Target, a HeH/LEM domain-containing protein from Bacillales (possibly a single domain of it): MPFNVVLAKNAKVNGKRYKSGQTAENVSDELFEELEERGLVTSHEAVENNDDKLPDYKKITADQIKEQLAKLEIDFEGVADKKDLYALLEEALKKEGE

Starting antibody Fv, numbered sequentially along each chain: VH: QVQLQQPGAELVKPGASVKLSCKASGYTFTKHLMHWVKQRPGRGLEWIGRIDPKNGKTKYNEKFKSKATLTVDKPSSTAYMQLSSLTSEDSAVYYCARMEGFSITGGNYWGQGTTLTVSS VL: QAVVTQESALTTSPGETVTLTCRSSTGAITLLDAVNWVQEKPDHLFTGLIGGTDRRYPGVPARFSGSLIGDKAALTITGAQTEDEAIYFCALRDGRPWVFGGGTKLTVL

The site combined an acidic stretch around target Asp51 and Asp52, a nonpolar surface including Leu54, Pro55, Ile60 and Leu89, and the helix carrying Gln64, Gln68 and Lys71. Light-chain Leu31 and Leu32 and heavy-chain Phe102 initially covered the nonpolar surface. All structures and effects on binding were computed, not measured.

## Variant 1: CDR-L2

Light-chain R55K left predicted binding about the same, and the starting design remained the parent. Neither side chain made steady target contact. A new salt bridge between light-chain Arg96 and target Glu73 brought no net advantage.

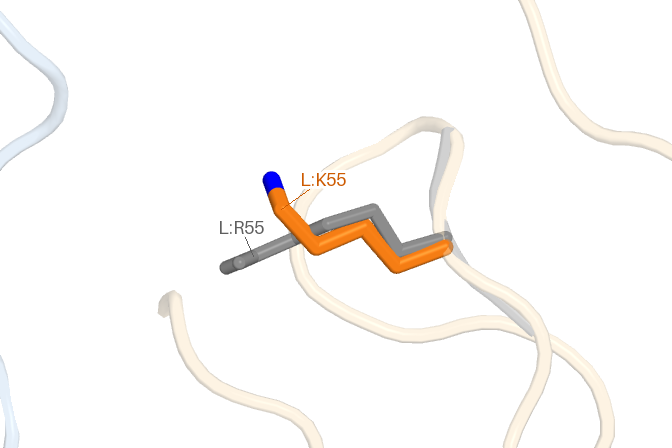
Light-chain R55K, with the old side chain gray, the new one orange and no target residue (blue in other close-ups) near enough to draw. Each close-up shows one of several predicted models, with close polar atoms joined by dashes; the text follows the consensus of the predictions, so the two can differ.

## Variant 2: CDR-H3

Heavy-chain I104V was neutral in the calculation and was not kept. Neither residue touched the target consistently, although heavy-chain Arg50 lost its hydrogen bond to the target's Gly97 backbone.

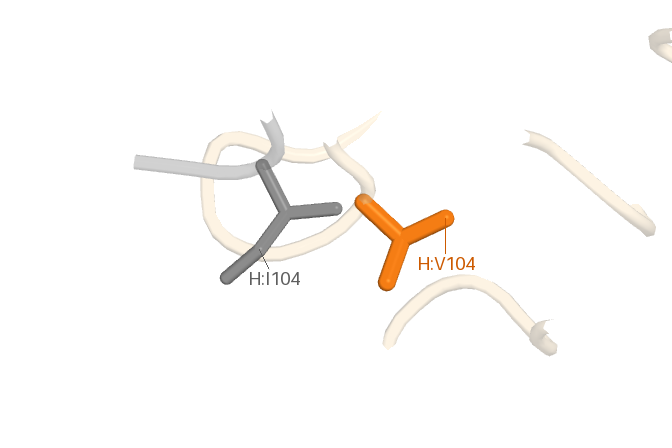
Heavy-chain I104V, with no target residue within drawing range.

## Variant 3: CDR-H3

Heavy-chain F102W came out level with the parent, which stayed. Tryptophan retained phenylalanine's contacts with target Lys53, Leu54 and Pro55 and added Asp52. CDR-H2 gained polar contacts but the light-chain leucines lost some packing, so the changes may have canceled.

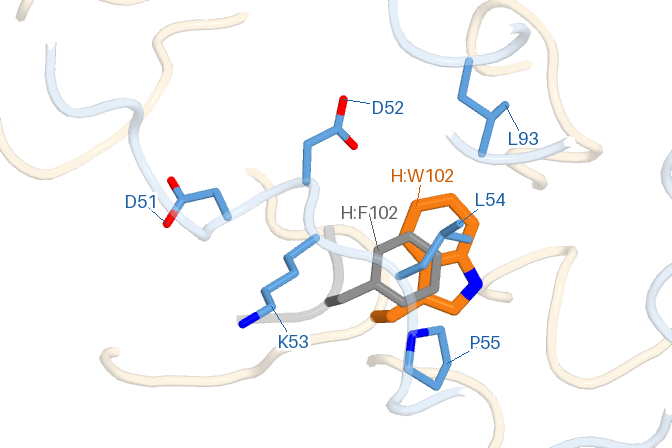
Heavy-chain F102W beside target Asp52, Lys53, Leu54 and Pro55.

## Variant 4: CDR-L1

Light-chain T30E was strongly disfavored by the calculation. Threonine had rested against target Gln64, whereas the variant could not be placed reliably. An added negative charge may suit this helix poorly, since it also carries Glu67.

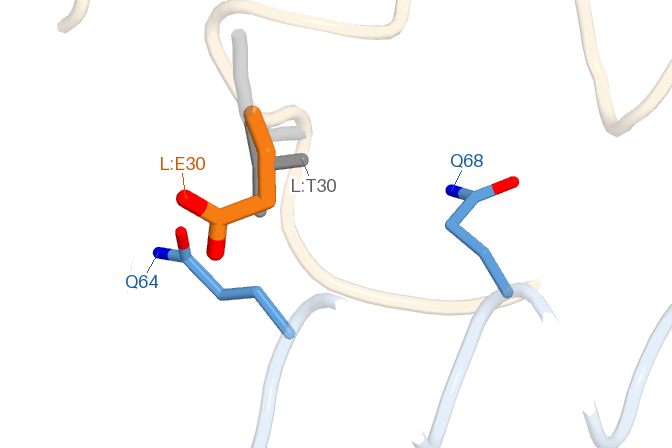
Light-chain T30E, overlaid on the parent's pose near target Gln64 and Gln68.

## Variant 5: CDR-L3

Light-chain P97L was predicted to strengthen binding and became the parent. Neither residue made steady target contact, so removing proline's backbone constraint probably acted through loop shape. The pose shifted: heavy-chain Phe102 reached target Leu93, and heavy-chain Ser103 formed a backbone hydrogen bond with target Asp51, while two polar contacts elsewhere disappeared.

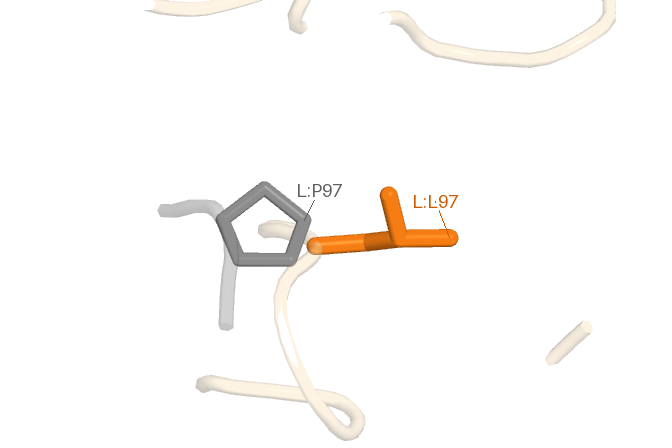
Light-chain P97L, with no target residue close enough to show.

## Variant 6: CDR-H3 and CDR-L1

Heavy-chain S103Y/G106S with light-chain L32Y came out far behind in the prediction. No dependable pose emerged. Light-chain Leu32 had nestled among target Pro55, Ile60, Gln64, Ile65, Gln68 and Leu89, where tyrosine may be too bulky. The heavy-chain mutations could also be responsible, particularly at Ser103, which had bonded to target Asp51.

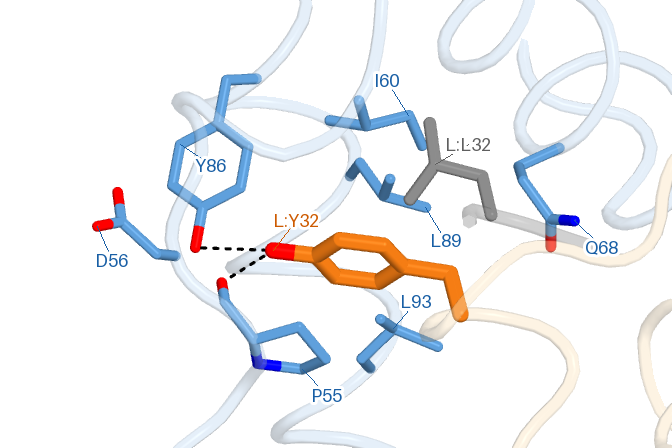
Light-chain L32Y among target Pro55, Ile60, Gln68 and Leu89.

## Variant 7: CDR-L1 and CDR-L3

The calculation favored light-chain I29V/T30N/R96Y, and all three mutations were carried forward. Position 29 stayed out of steady contact, and the uncharged Asn30 kept threonine's packing against target Gln64. Tyr96 gave up arginine's salt bridge to target Glu96 but lay against Leu72, Glu96 and Glu98. In the shifted pose, heavy-chain Arg50 paired with target Glu98, while light-chain Asp33 lost its bonds to target Gln68 and Lys71. No single mutation could be credited.

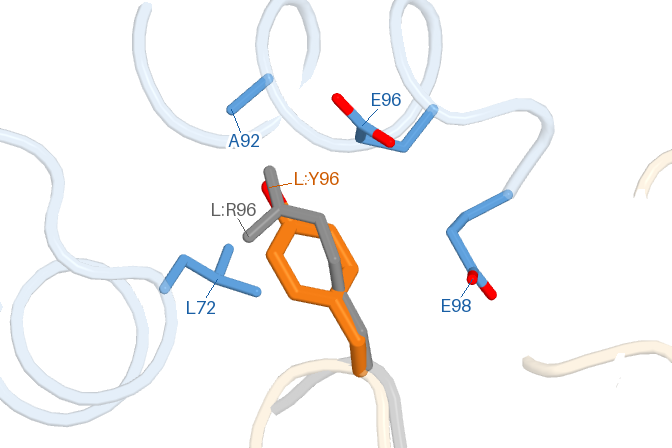
Light-chain R96Y beside target Leu72, Ala92, Glu96 and Glu98.

## Variant 8: CDR-H2, CDR-H3 and CDR-L3

Heavy-chain R50N/T105R with light-chain R93W was predicted to weaken binding sharply, leaving no reliable pose. Heavy-chain Arg50 had bonded to the target's Glu96 backbone and Glu98 side chain, whereas the other two positions only grazed the target. Losing that arginine was a plausible cause, though so was the added bulk elsewhere.

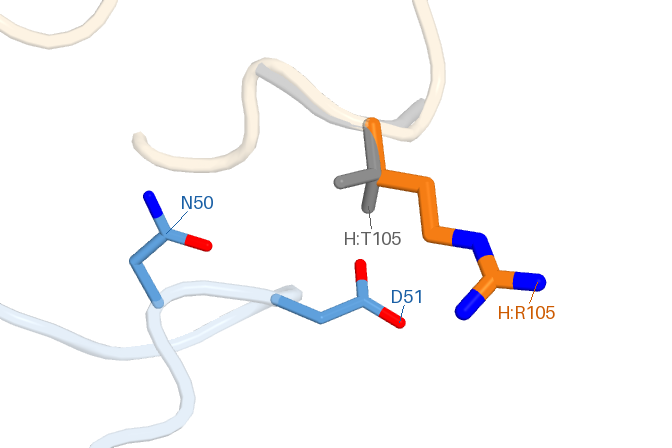
Heavy-chain T105R, overlaid on the parent's pose near target Asn50 and Asp51.

## Variant 9: CDR-H3 and CDR-L3

Heavy-chain T105N with light-chain R93N/Y96F fell far behind in the prediction. Both asparagines made only marginal contact, like their predecessors. Light-chain Phe96 kept target Leu72 and Glu96 and added Ala92 and Leu93, but lost Glu98, as did heavy-chain Arg50. New CDR-H2 hydrogen bonds to the Glu98 backbone apparently did not compensate.

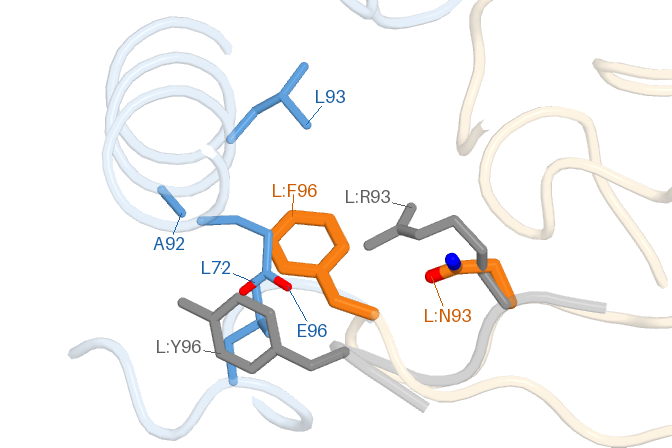
Light-chain Y96F/R93N, with target Leu72, Ala92, Leu93 and Glu96.

## Variant 10: CDR-H3

Heavy-chain E100P was disfavored by the calculation. Glutamate had made no steady contact, and proline merely brushed target Asp51. The pose moved, perhaps because the loop stiffened, separating heavy-chain Arg50 from target Glu98 and heavy-chain Leu33 from target Gly97.

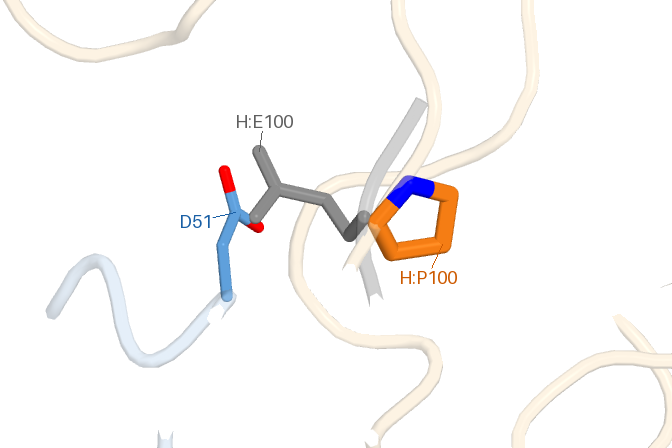
Heavy-chain E100P near target Asp51, with the parent overlaid on the new pose.

## Variant 11: CDR-H3, CDR-L1 and CDR-L2

Heavy-chain E100P with light-chain D33L/R55K came out ahead in the prediction and became the parent. Heavy-chain Pro100 now skimmed target Glu98, and its neighbor Gly101 bonded to Glu98 through the backbone. Heavy-chain Arg50 switched to the target's Lys95 backbone. Light-chain Leu33 remained peripheral, like the aspartate before it, while Lys55 packed against target Asp51, where arginine had only grazed Lys53.

Removing two carboxylates may have suited this acidic surface, but only in combination: E100P alone had been disfavored, R55K had been neutral in an earlier parent, and D33L was never tested alone.

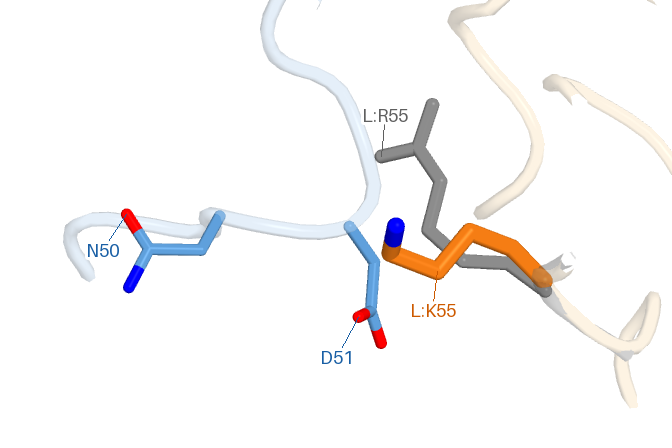
Light-chain R55K near target Asn50 and Asp51, with the parent overlaid on the new pose.

## Variant 12: CDR-H3

Heavy-chain F102M was predicted to weaken binding. Methionine still covered target Leu54 and Pro55 but lost phenylalanine's packing and backbone bond with Glu98. Heavy-chain Gly101 also released that residue, suggesting that the ring helped hold the target's C-terminus.

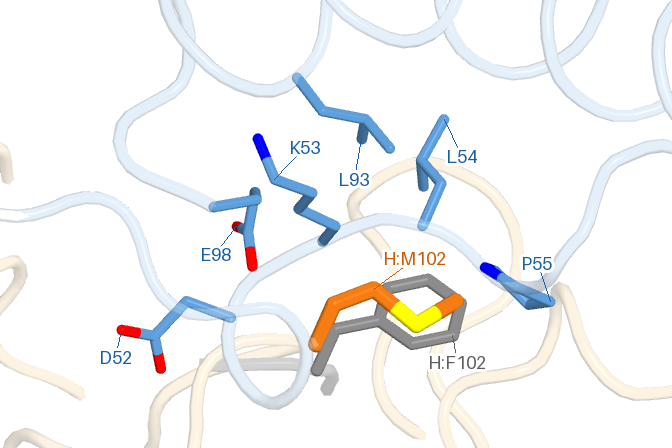
Heavy-chain F102M beside target Leu54, Pro55 and Glu98.

## Variant 13: CDR-H3

The calculation heavily disfavored heavy-chain F102L. In a shifted pose, leucine kept target Leu54 but exchanged Pro55 and Glu98 for Asp52, Glu90, Leu93 and Lys94. As with methionine, hydrophobicity alone seemed unable to replace a flat aromatic ring.

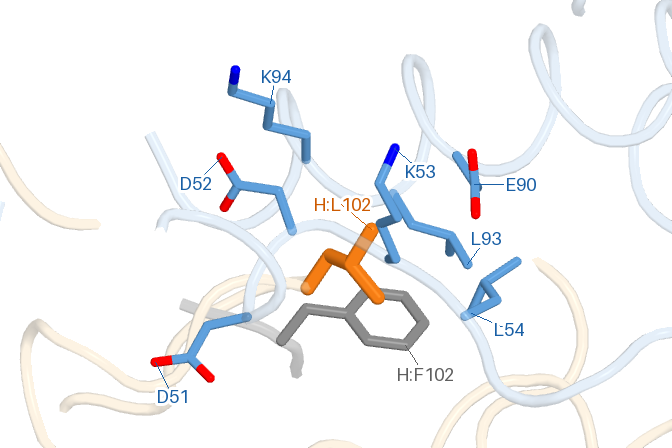
Heavy-chain F102L among target Asp52, Leu54, Glu90, Leu93 and Lys94.

## Variant 14: CDR-H3, CDR-L1 and CDR-L3

Heavy-chain F102W with light-chain L32M/D94G was predicted to weaken binding greatly. The pose moved, and heavy-chain Trp102 lost target Glu98. Light-chain Met32 no longer reached target Ile65 or Leu89, and Gly94 lacked aspartate's hydrogen bond to target Gln68 and salt bridge to Lys71. Tryptophan had been neutral in the starting design, which hinted at the light-chain mutations, but the parent had changed since then.

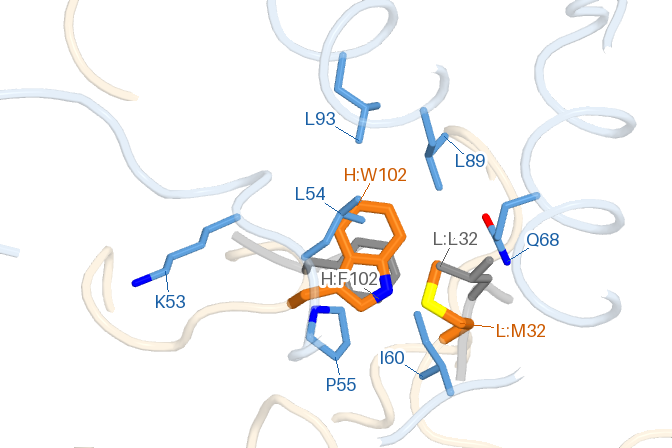
Heavy-chain F102W and light-chain L32M, with target Leu54, Pro55, Ile60, Gln68 and Leu89.

## Variant 15: CDR-H1, CDR-H3 and CDR-L3

Heavy-chain K31S/P100A with light-chain Y96G trailed the parent badly in the prediction. Heavy-chain Ser31 gained only a glancing contact with target Asn49, and Ala100 lost proline's light touch on target Glu98. Light-chain Gly96 had no ring to lay against target Glu96. The pose shifted, possibly because both CDR3 loops became more flexible.

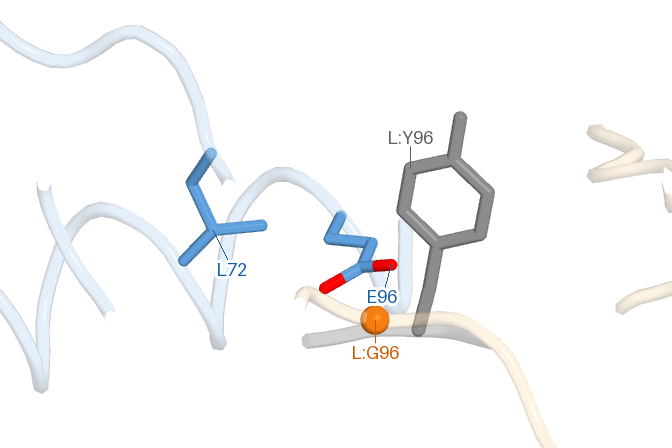
Light-chain Y96G near target Leu72 and Glu96, with the parent overlaid on the new pose.

## Variant 16: CDR-L3

Light-chain G95S was strongly disfavored by the calculation. Serine kept glycine's backbone hydrogen bond to target Gln68 and added packing against Leu72. Even this small side chain may have crowded the helix, since the pose shifted and heavy-chain Leu33 and Arg50 lost contacts with target residues 95–97.

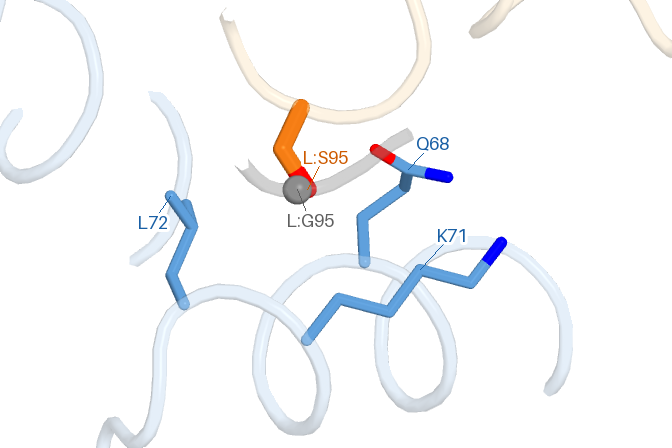
Light-chain G95S beside target Gln68, Lys71 and Leu72.

## The resulting design

Variant 11 was the best overall, with a confidently modeled interface and far stronger predicted binding than the start. It carried heavy-chain E100P and light-chain I29V/T30N/D33L/R55K/R96Y/P97L.

Final sequence: VH: QVQLQQPGAELVKPGASVKLSCKASGYTFTKHLMHWVKQRPGRGLEWIGRIDPKNGKTKYNEKFKSKATLTVDKPSSTAYMQLSSLTSEDSAVYYCARMPGFSITGGNYWGQGTTLTVSS VL: QAVVTQESALTTSPGETVTLTCRSSTGAVNLLLAVNWVQEKPDHLFTGLIGGTDKRYPGVPARFSGSLIGDKAALTITGAQTEDEAIYFCALRDGYLWVFGGGTKLTVL

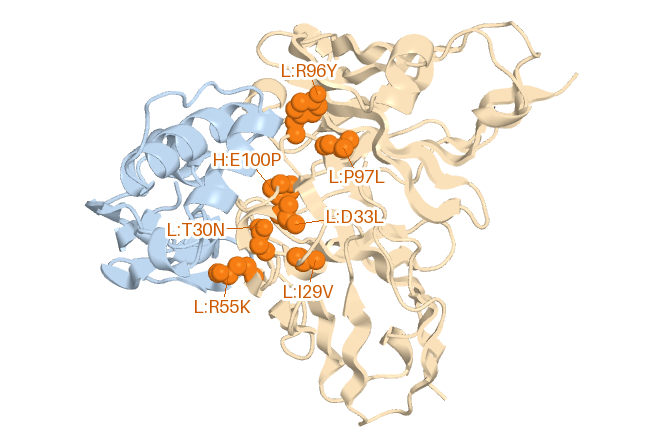
The final complex, with the target pale blue, the binder pale orange and the mutated side chains as orange spheres.

## What the predictions favor

On the target's nonpolar surface, the predictions favored leucines at light-chain 31 and 32 and an aromatic ring, preferably phenylalanine, at heavy-chain 102. Along the Gln64–Lys71 helix, they favored a small uncharged residue at light-chain 30, Asp94 opposite target Lys71, and glycine at 95.

The target's acidic C-terminus was held by heavy-chain Leu33, Arg50 and CDR-H3 residues 101–103, with light-chain Arg93 and Tyr96. Heavy-chain Ile104 and Thr105 and light-chain Lys55 covered target Asp51 and Asp52. Most of these assignments rested on modeled contacts or combined mutations, so they are less certain than the single-mutation results.

The predictions argued against glutamate at light-chain 30, serine at light-chain 95, and methionine or leucine at heavy-chain 102. They also favored attention to loop shape: light-chain Leu97 helped without steady target contact, while heavy-chain Pro100 came out ahead only alongside its light-chain partners.